Variants of an antibody Fv against ABC-three component system middle component 1

The starting design was an antibody Fv modelled against ABC-three component system middle component 1 from Gammaproteobacteria. It lay across a helical stretch of the target and the neighbouring strands.

Target sequence: MIIDLIHQALASHGFSKVKSNDTTGFYVREKDTAIRFAVLHRLDELMKPGDLNAAINQCAPEEFLTDPAFKKNCDLICIHHLDKLAEFKSHEEQIFEIEEDPHFYKKYVLYYSEAEVKLKPSRS

Starting design: VH: QVQLQESGPGLVKPSETLSLTCTVSGFSVSDDNSHWVRQAPGKGLEWLGVILASGGTRYNTPFTSRLTISVDTSKNQFSLKLSSVTAADTAVYYCARKRNLVIAHWGQGTLVTVSS VL: EIVLTQSPDFQSVTPKEKVTITCRASQSVSILLHWYQQKPDQSPKLLIKHVSTLHSGIPSRFSGSGSGTDFTLTINSLEAEDAATYYCQQNFHLPPTFGQGTKLEIK

This is the structural model for those sequences.
């Protein structure tokens, strides 16, 4: 599954999973005396950025949420399934709304189709 | 340069309130989480609580009814009050800064003795 | 609450020897395990953060390893100034907790 491939990529770059549920994994890595945070999230339905932030925060470890470095040093990687990659155009505004939200996380939406094994970023 | 310094009375009578202040430089108490930790003579380290940058507090369970941590942002200070003290509260008290999920900066500590 | 259990409680050691101190957590703390050195009448000093990263200014004879529940602090060639009490500490789950300490003395 694509989320497993992204997990393996995070692990290969030194990220350790701290907590997870069916849809969301929380990761940390130390580099250059600073800690980096990452969240890998299966985004089954596109939603407003505020609702996405609330959903992630609701399951985040308390130690992460309360650390001043967390929201400034955390990448949120969302994986969104499309039946066909051509459908991106019909979802483009919702995806960009998520990625352009300045609150909490630096957000990335990666979309994929099961007929295509490659992940596509919403922007280059 | 980050520095923390505890101050307050070194002697407190039983049943009274222990009150300490931590003066901070090199960071703002409004930007970081400010912690209190203590160590009874010859014993290990015990976390007491934290005041978050957001202003919220979290206290270790044994202290929830007696402990108050507060902040004075205009003086760049945070404070500890521990009510109804007994001899068991005799300890060195440390203030500390936590960031990146680690406490790297500690005050020098101040001994508070609870005695009649 | 996450209990950290250190071993040994005490060790008398000769300079130049390799010293190993272990810390076992009652549940996983991921990489959020740190090591402190405390000398008499001093505040704790951060040695190693996030399992294996030396804090600034700490000599390279100190190293850390482990993950999850089992962690090790190693002093590869003990020096006289390393006589101290060593604590592991976790920041994975509130409340933060410390191990009971390991006291090293020089023979």
């Amino acid at each position: 599954m694509i989320i497993d491939l992204i997990h393996q990529a995070l692990a290969s770059h030194g990220f350790s999973k701290v907590k997870s549920n069916d849809t969301t994994g929380f990761y940390v890595r130390e580099k250059d005396t600073a800690i980096r945070f990452a969240v890998l999230h299966r985004l089954d339905e596109l939603m407003k950025p505020g609702d996405l932030n609330a959903a992630i925060n609701q399951c985040a470890p308390e130690e992460f949420l309360t650390d001043p470095a967390f929201k400034k040093n955390c990448d949120l990687i969302c994986i969104h399934h499309l039946d066909k990659l051509a459908e991106f155009k019909s979802h483009e505004e919702q995806i960009f709304e998520i990625e352009e939200d300045p609150h909490f996380y630096k957000k990335y939406v990666l979309y994929y189709s099961e007929a295509e094994v490659k992940l596509k970023p919403s922007r280059s | 340069q980050v520095q923390l310094q505890e101050s307050g009375p070194g002697l407190v009578k039983p049943s009274e309130t222990l009150s300490l202040t931590c003066t901070v430089s090199g960071f703002s108490v409004s930007d970081d989480n400010s912690h209190w930790v203590r160590q009874a003579p010859g014993k290990g380290l015990e976390w007491l609580g934290v005041i978050l940058a957001s202003g919220g507090t979290r206290y270790n369970t044994p202290f929830t009814s007696r402990l108050t941590i507060s902040v004075d942002t205009s003086k760049n200070q945070f404070s500890l009050k521990l009510s109804s003290v007994t001899a068991a509260d005799t300890a060195v008290y440390y203030c500390a800064r936590k960031r990146n999920l680690v406490i790297a900066h500690w005050g020098q500590g101040t001994l508070v003795t609870v005695s009649s | 609450e996450i209990v950290l259990t250190q071993s040994p409680d005490f060790q008398s050691v000769t300079p130049k020897e390799k010293v190993t101190i272990t810390c076992r957590a009652s549940q996983s703390v991921s990489i959020l395990l740190h090591w402190y050195q405390q000398k008499p009448d001093q505040s704790p000093k951060l040695l190693i953060k996030h399992v294996s990263t030396l804090h600034s200014g700490i000599p390279s004879r100190f190293s850390g390893s482990g993950s999850g529940t089992d962690f090790t602090l190693t002093i590869n060639s003990l020096e006289a100034e390393d006589a101290a009490t060593y604590y592991c500490q976790q920041n994975f789950h509130l409340p933060p907790t410390f191990g009971q300490g390991t006291k090293l003395e020089i023979k």

All structures and outcomes here were computed predictions of binding, not measurements. Residues are numbered sequentially along each chain, without an antibody numbering scheme.

Heavy-chain Leu101 sat among target Ile35, Phe37, Glu63, Phe64 and Asp67. Salt bridges joined heavy-chain Arg58 and Lys98 to target Glu62 and Glu63, respectively, and light-chain Lys49 to target Glu30. Light-chain CDR-L1 rested on the target strands at Val18 and Val28. Each mutant was compared with the reference, the best design up to that point.

Heavy-chain K98Q, in CDR-H3, far outperformed the starting design in silico and became the reference. The salt bridge to target Glu63 gave way to hydrogen bonds with both Glu63 and Asp67, suggesting that a neutral amide linking two carboxylates suited this site better than a longer, charged side chain. Light-chain Ser30, Ile31 and Leu32 also gained contacts with target Val18. Meanwhile, heavy-chain Asn100 lost its backbone hydrogen bond to target Asp67, and light-chain Ile31 and His50 lost their packing against target Val28 and Glu30, respectively.

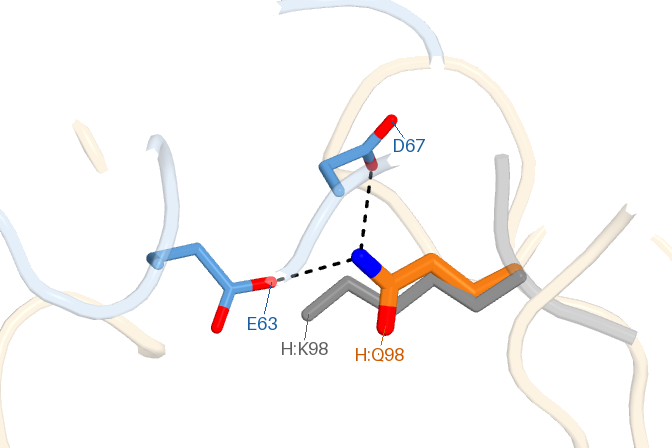
Heavy-chain K98Q is shown with the old side chain in gray, the new one in orange, and target Glu63 and Asp67 in blue. Each close-up shows one of several predicted models, with close polar atoms joined by dashes; only those that persist from model to model count as bonds in the text.

Light-chain N91S, in CDR-L3, underperformed the reference in silico by a wide margin. Asparagine had lain against target Glu63 and hydrogen-bonded to it, whereas serine only grazed it. Although still polar, serine was probably too short to keep the bond.

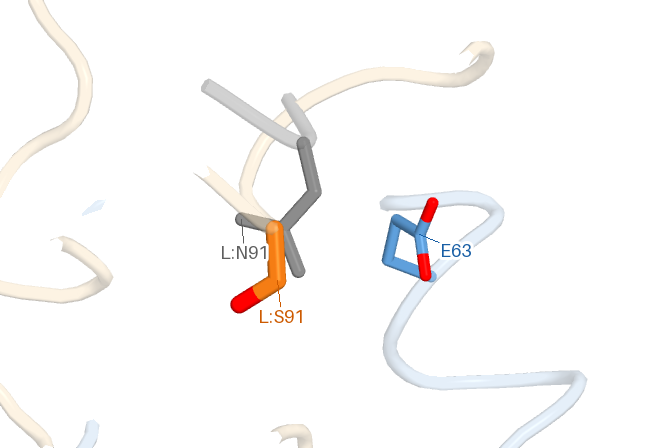
Light-chain N91S is shown beside target Glu63.

With heavy-chain L101F, in CDR-H3, the design greatly underperformed in silico. Phenylalanine kept the backbone hydrogen bond to target Asp67 and most of leucine's neighbours, but left Glu63 and reached Ala69 and Phe70. Light-chain Leu32 also lost its contacts with target Val18 and Glu63. The larger, rigid ring may have fitted this pocket poorly despite extending farther.

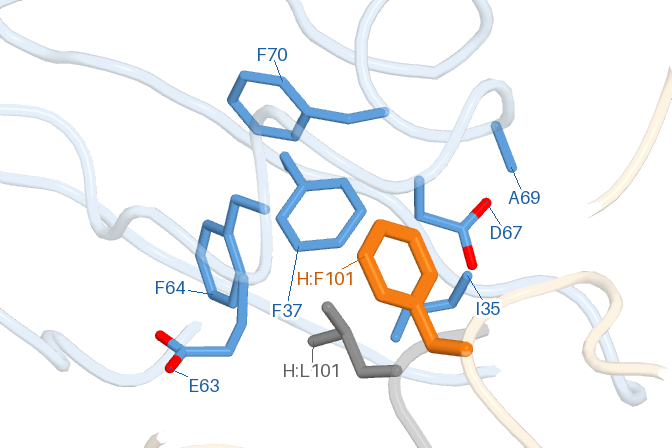
Heavy-chain L101F appears among target Ile35, Phe37, Glu63, Phe64, Asp67, Ala69 and Phe70.

The heavy-chain L52H mutant, in CDR-H2, roughly matched the reference in silico and was not kept. Histidine leaned against target Thr66 as leucine had, so this contact apparently did not require an aliphatic side chain.

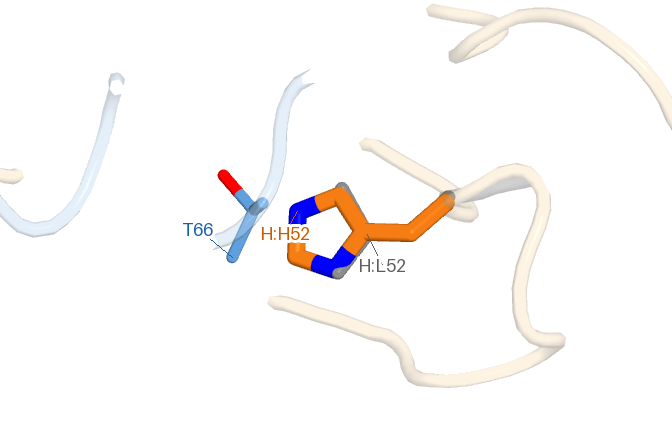
Heavy-chain L52H is drawn with target Thr66.

Light-chain L94K, in CDR-L3, outperformed the reference in silico and was carried forward with heavy-chain K98Q. In the reference, leucine had only brushed target Glu62, while lysine lay along it and formed a salt bridge. A long, positively charged side chain plausibly made a better partner for this acidic helix residue.

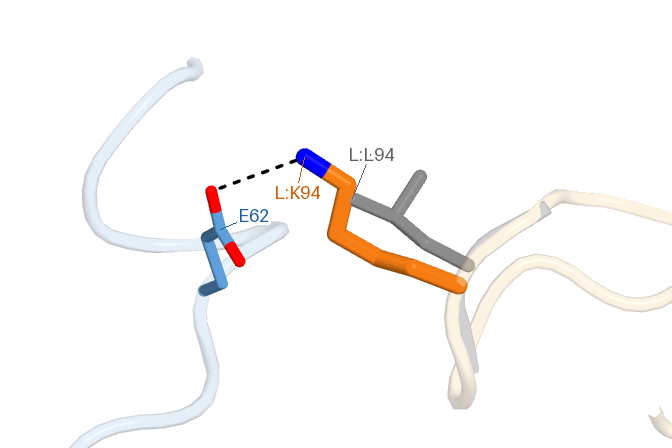
Light-chain L94K is shown with target Glu62.

The CDR-L2 change, light-chain H50M, outperformed that double mutant in silico and joined the reference. Histidine had made only glancing contact with target Glu30, but methionine settled against both Val28 and Glu30. Its flexible, nonpolar side chain probably followed the strand surface more closely, covering the valine and the aliphatic part of the glutamate.

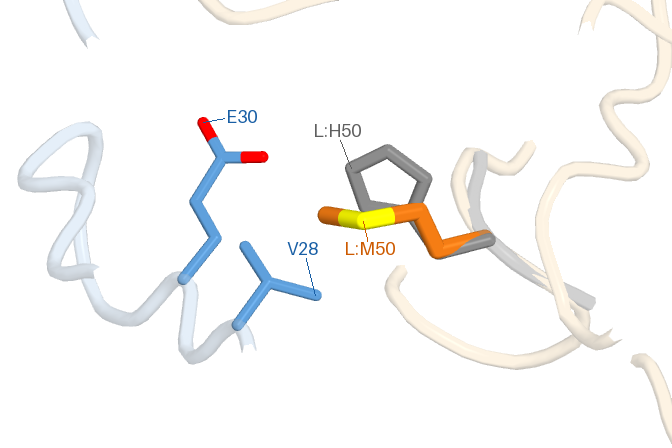
Light-chain H50M appears with target Val28 and Glu30.

Heavy-chain D32Y, in CDR-H1, made little difference in silico and was set aside. Aspartate had skimmed target Pro68, and tyrosine found no consistent partner. Heavy-chain Arg99 gained a hydrogen bond to the backbone of target Thr33, without evident benefit.

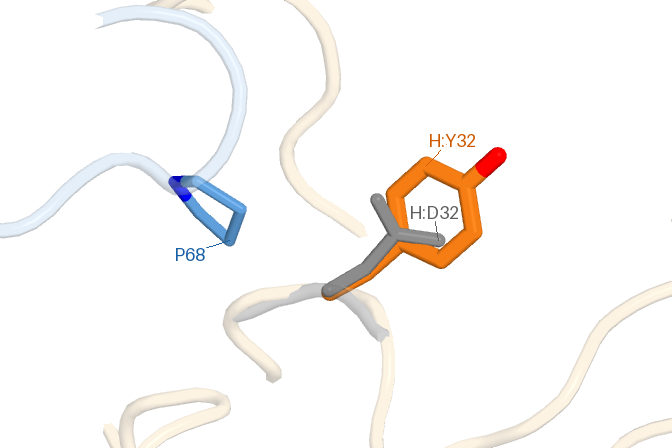
Heavy-chain D32Y is drawn with target Pro68.

In CDR-H3, heavy-chain N100H performed on a par with the reference in silico and was not adopted. Histidine preserved asparagine's contact with target Ile35 and added a hydrogen bond to Glu30. That bond may have done little more than repay the cost of removing water from the polar groups.

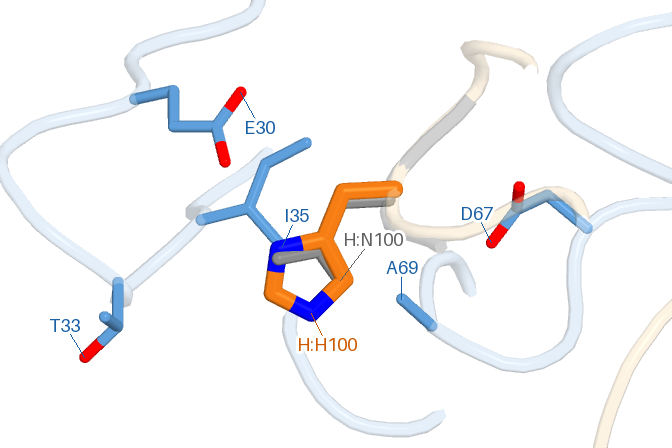
Heavy-chain N100H is shown with target Glu30, Thr33, Ile35, Asp67 and Ala69.

Heavy-chain D31A, in CDR-H1, left in silico performance essentially unchanged, and the aspartate stayed. Both side chains had only marginal contact with target Pro68, consistent with a peripheral position where the negative charge mattered little.

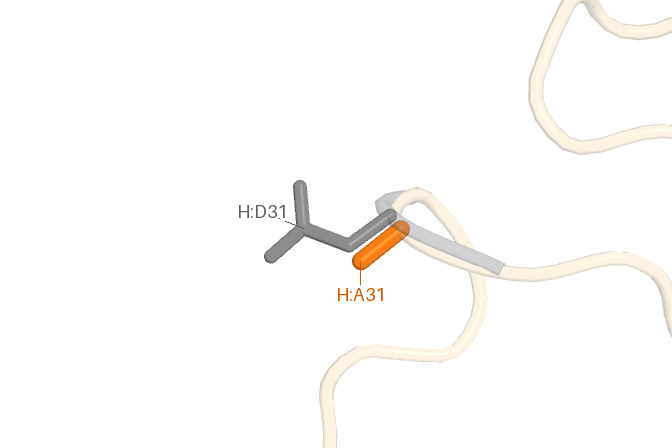
Heavy-chain D31A is shown with no target residue near enough to draw.

The light-chain framework change K49Y underperformed the reference in silico. Tyrosine still lay against target Glu30, but offered a neutral hydrogen bond in place of lysine's salt bridge. This suggested that charge pairing mattered here and that a framework residue could contribute directly to the interface.

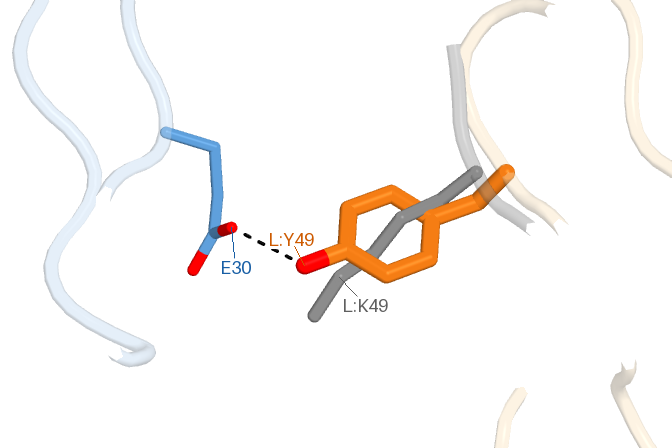
Light-chain K49Y appears beside target Glu30.

Light-chain I31V, in CDR-L1, came out about level in silico and was not retained. The shorter side chain met target Ser16 instead of Val18. Either branched residue seemed acceptable, perhaps because other light-chain residues still covered that valine.

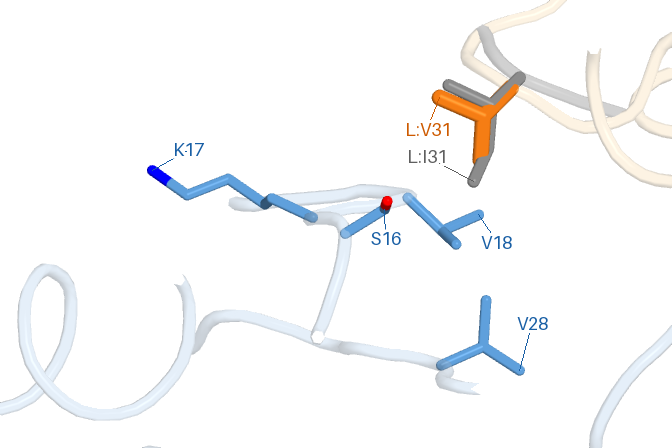
Light-chain I31V is drawn with target Ser16, Lys17, Val18 and Val28.

The mutant carrying light-chain N91Y, in CDR-L3, underperformed in silico. Tyrosine stayed in contact with target Glu63 but lacked asparagine's hydrogen bond. Serine had lost the same bond along with most of the contact, so both results pointed to the value of a hydrogen-bond donor with suitable reach.

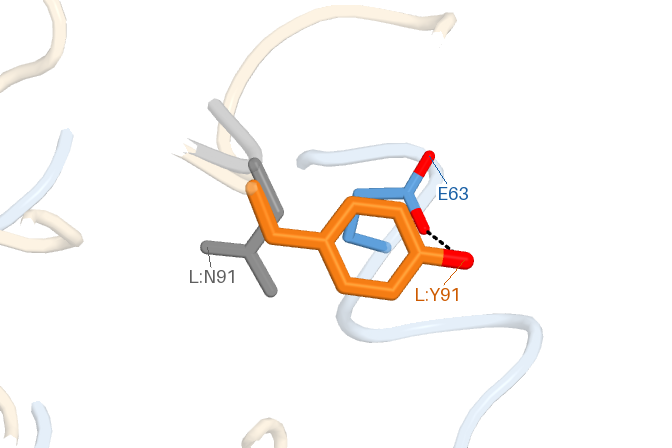
Light-chain N91Y is shown with target Glu63.

In CDR-L1, light-chain S30R underperformed the reference in silico. Serine had both touched target Val18 and hydrogen-bonded to its backbone, and arginine kept only the packing. The long side chain probably could not position a polar group where the small hydroxyl had been.

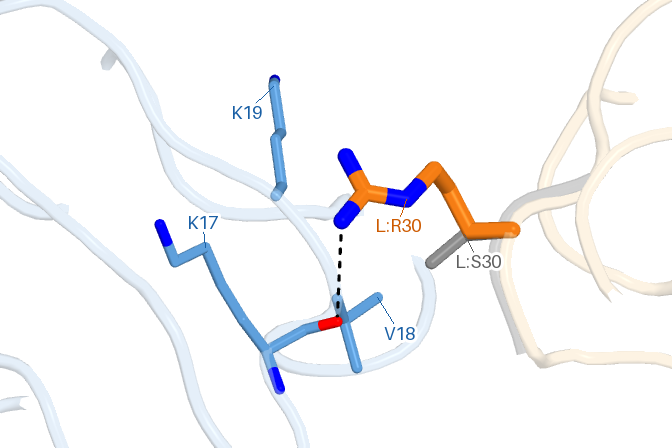
Light-chain S30R appears with target Lys17, Val18 and Lys19.

Light-chain L32M, also in CDR-L1, was comparable to the reference in silico, so leucine remained. Both residues rested against target Val18, which suggested that nonpolar side chains of similar size could serve equally here.

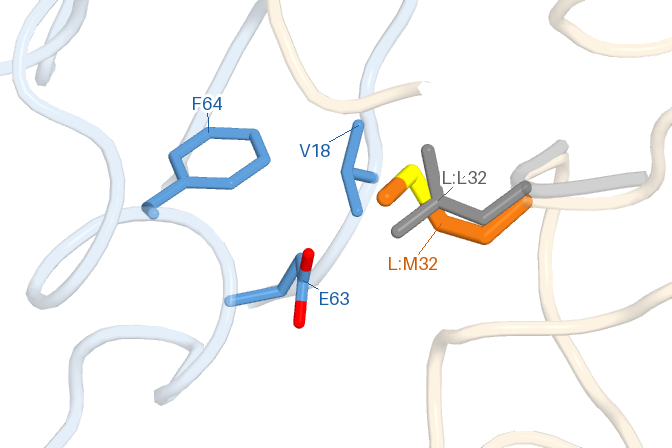
Light-chain L32M is drawn with target Val18, Glu63 and Phe64.

With light-chain S30I, in the same loop, the design underperformed in silico. Isoleucine lost the hydrogen bond to the target Val18 backbone and made only faint contact with Lys17 and Val18, while light-chain Leu32 also lost its contact with that valine. Since charged and nonpolar replacements both fell short, the missing hydrogen bond was the likeliest shared cause, though added bulk may have contributed.

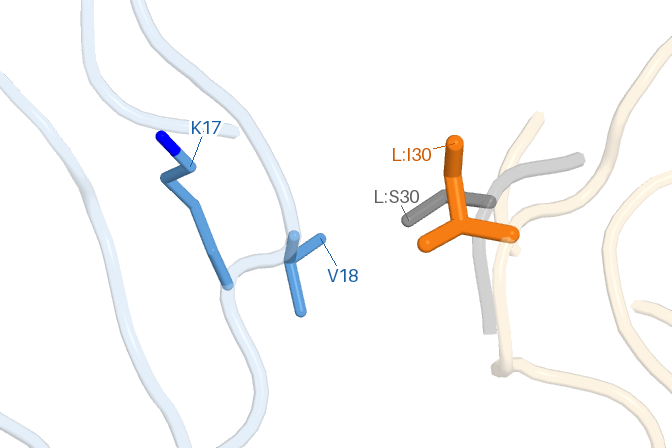
Light-chain S30I is shown with target Lys17 and Val18.

Heavy-chain R99L, in CDR-H3, was about neutral in silico and was not carried forward. Neither arginine nor leucine engaged the target consistently, which probably explained why removing the charge had so little effect.

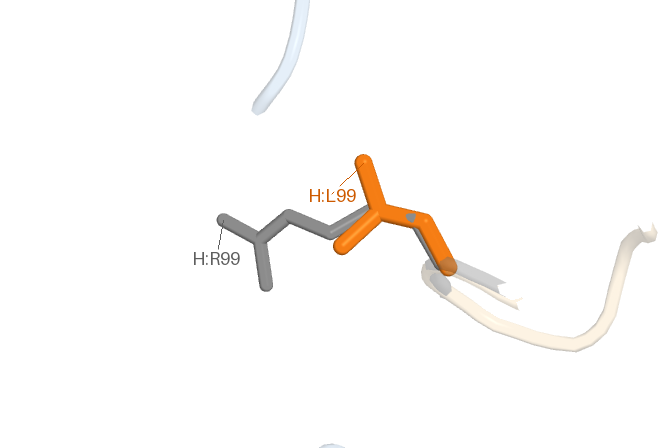
Heavy-chain R99L appears with no target residue close enough to include.

The best design overall combined heavy-chain K98Q with light-chain H50M/L94K. It far outperformed the starting design in silico, and its interface was predicted with confidence.

Final design: VH: QVQLQESGPGLVKPSETLSLTCTVSGFSVSDDNSHWVRQAPGKGLEWLGVILASGGTRYNTPFTSRLTISVDTSKNQFSLKLSSVTAADTAVYYCARQRNLVIAHWGQGTLVTVSS VL: EIVLTQSPDFQSVTPKEKVTITCRASQSVSILLHWYQQKPDQSPKLLIKMVSTLHSGIPSRFSGSGSGTDFTLTINSLEAEDAATYYCQQNFHKPPTFGQGTKLEIK

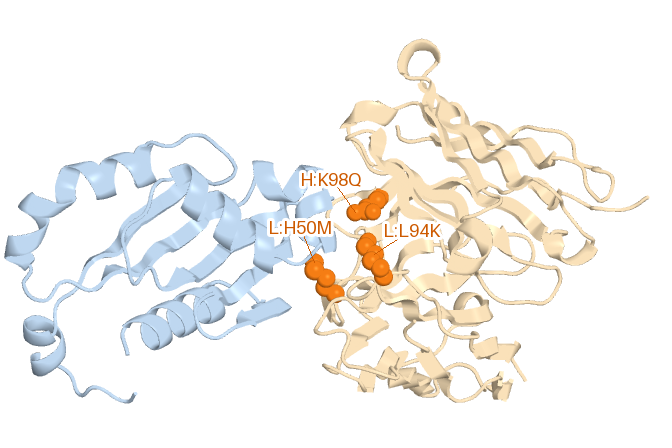
The whole final complex is shown with the target in pale blue, the binder in pale orange, and the side chains that differ from the start as orange spheres.

Taken together, the predictions favored a binder that met each acidic target residue with a partner suited to its setting. Neutral amides were preferred at heavy-chain Gln98, which bonded to target Glu63 and Asp67, and at light-chain Asn91, which bonded to target Glu63. Positive charge was preferred at light-chain Lys49, opposite target Glu30. Target Glu62 was met by heavy-chain Arg58, which was never varied, and by light-chain Lys94, although the final model showed only packing for that lysine, leaving its salt bridge less certain.

The predictions also favored leucine at heavy-chain position 101, against target Ile35, Phe37 and Phe64, and flexible methionine at light-chain position 50, over target Val28 and Glu30. At light-chain position 30 they favored a small serine able to bond to the target Val18 backbone. They disfavored lysine at heavy-chain position 98, aromatic replacements for heavy-chain Leu101 or light-chain Lys49, and changes that cost light-chain Ser30 or Asn91 its hydrogen bond. Heavy-chain positions 31, 32, 52, 99 and 100 and light-chain positions 31 and 32 tolerated the one change tried at each, with no predicted gain in binding.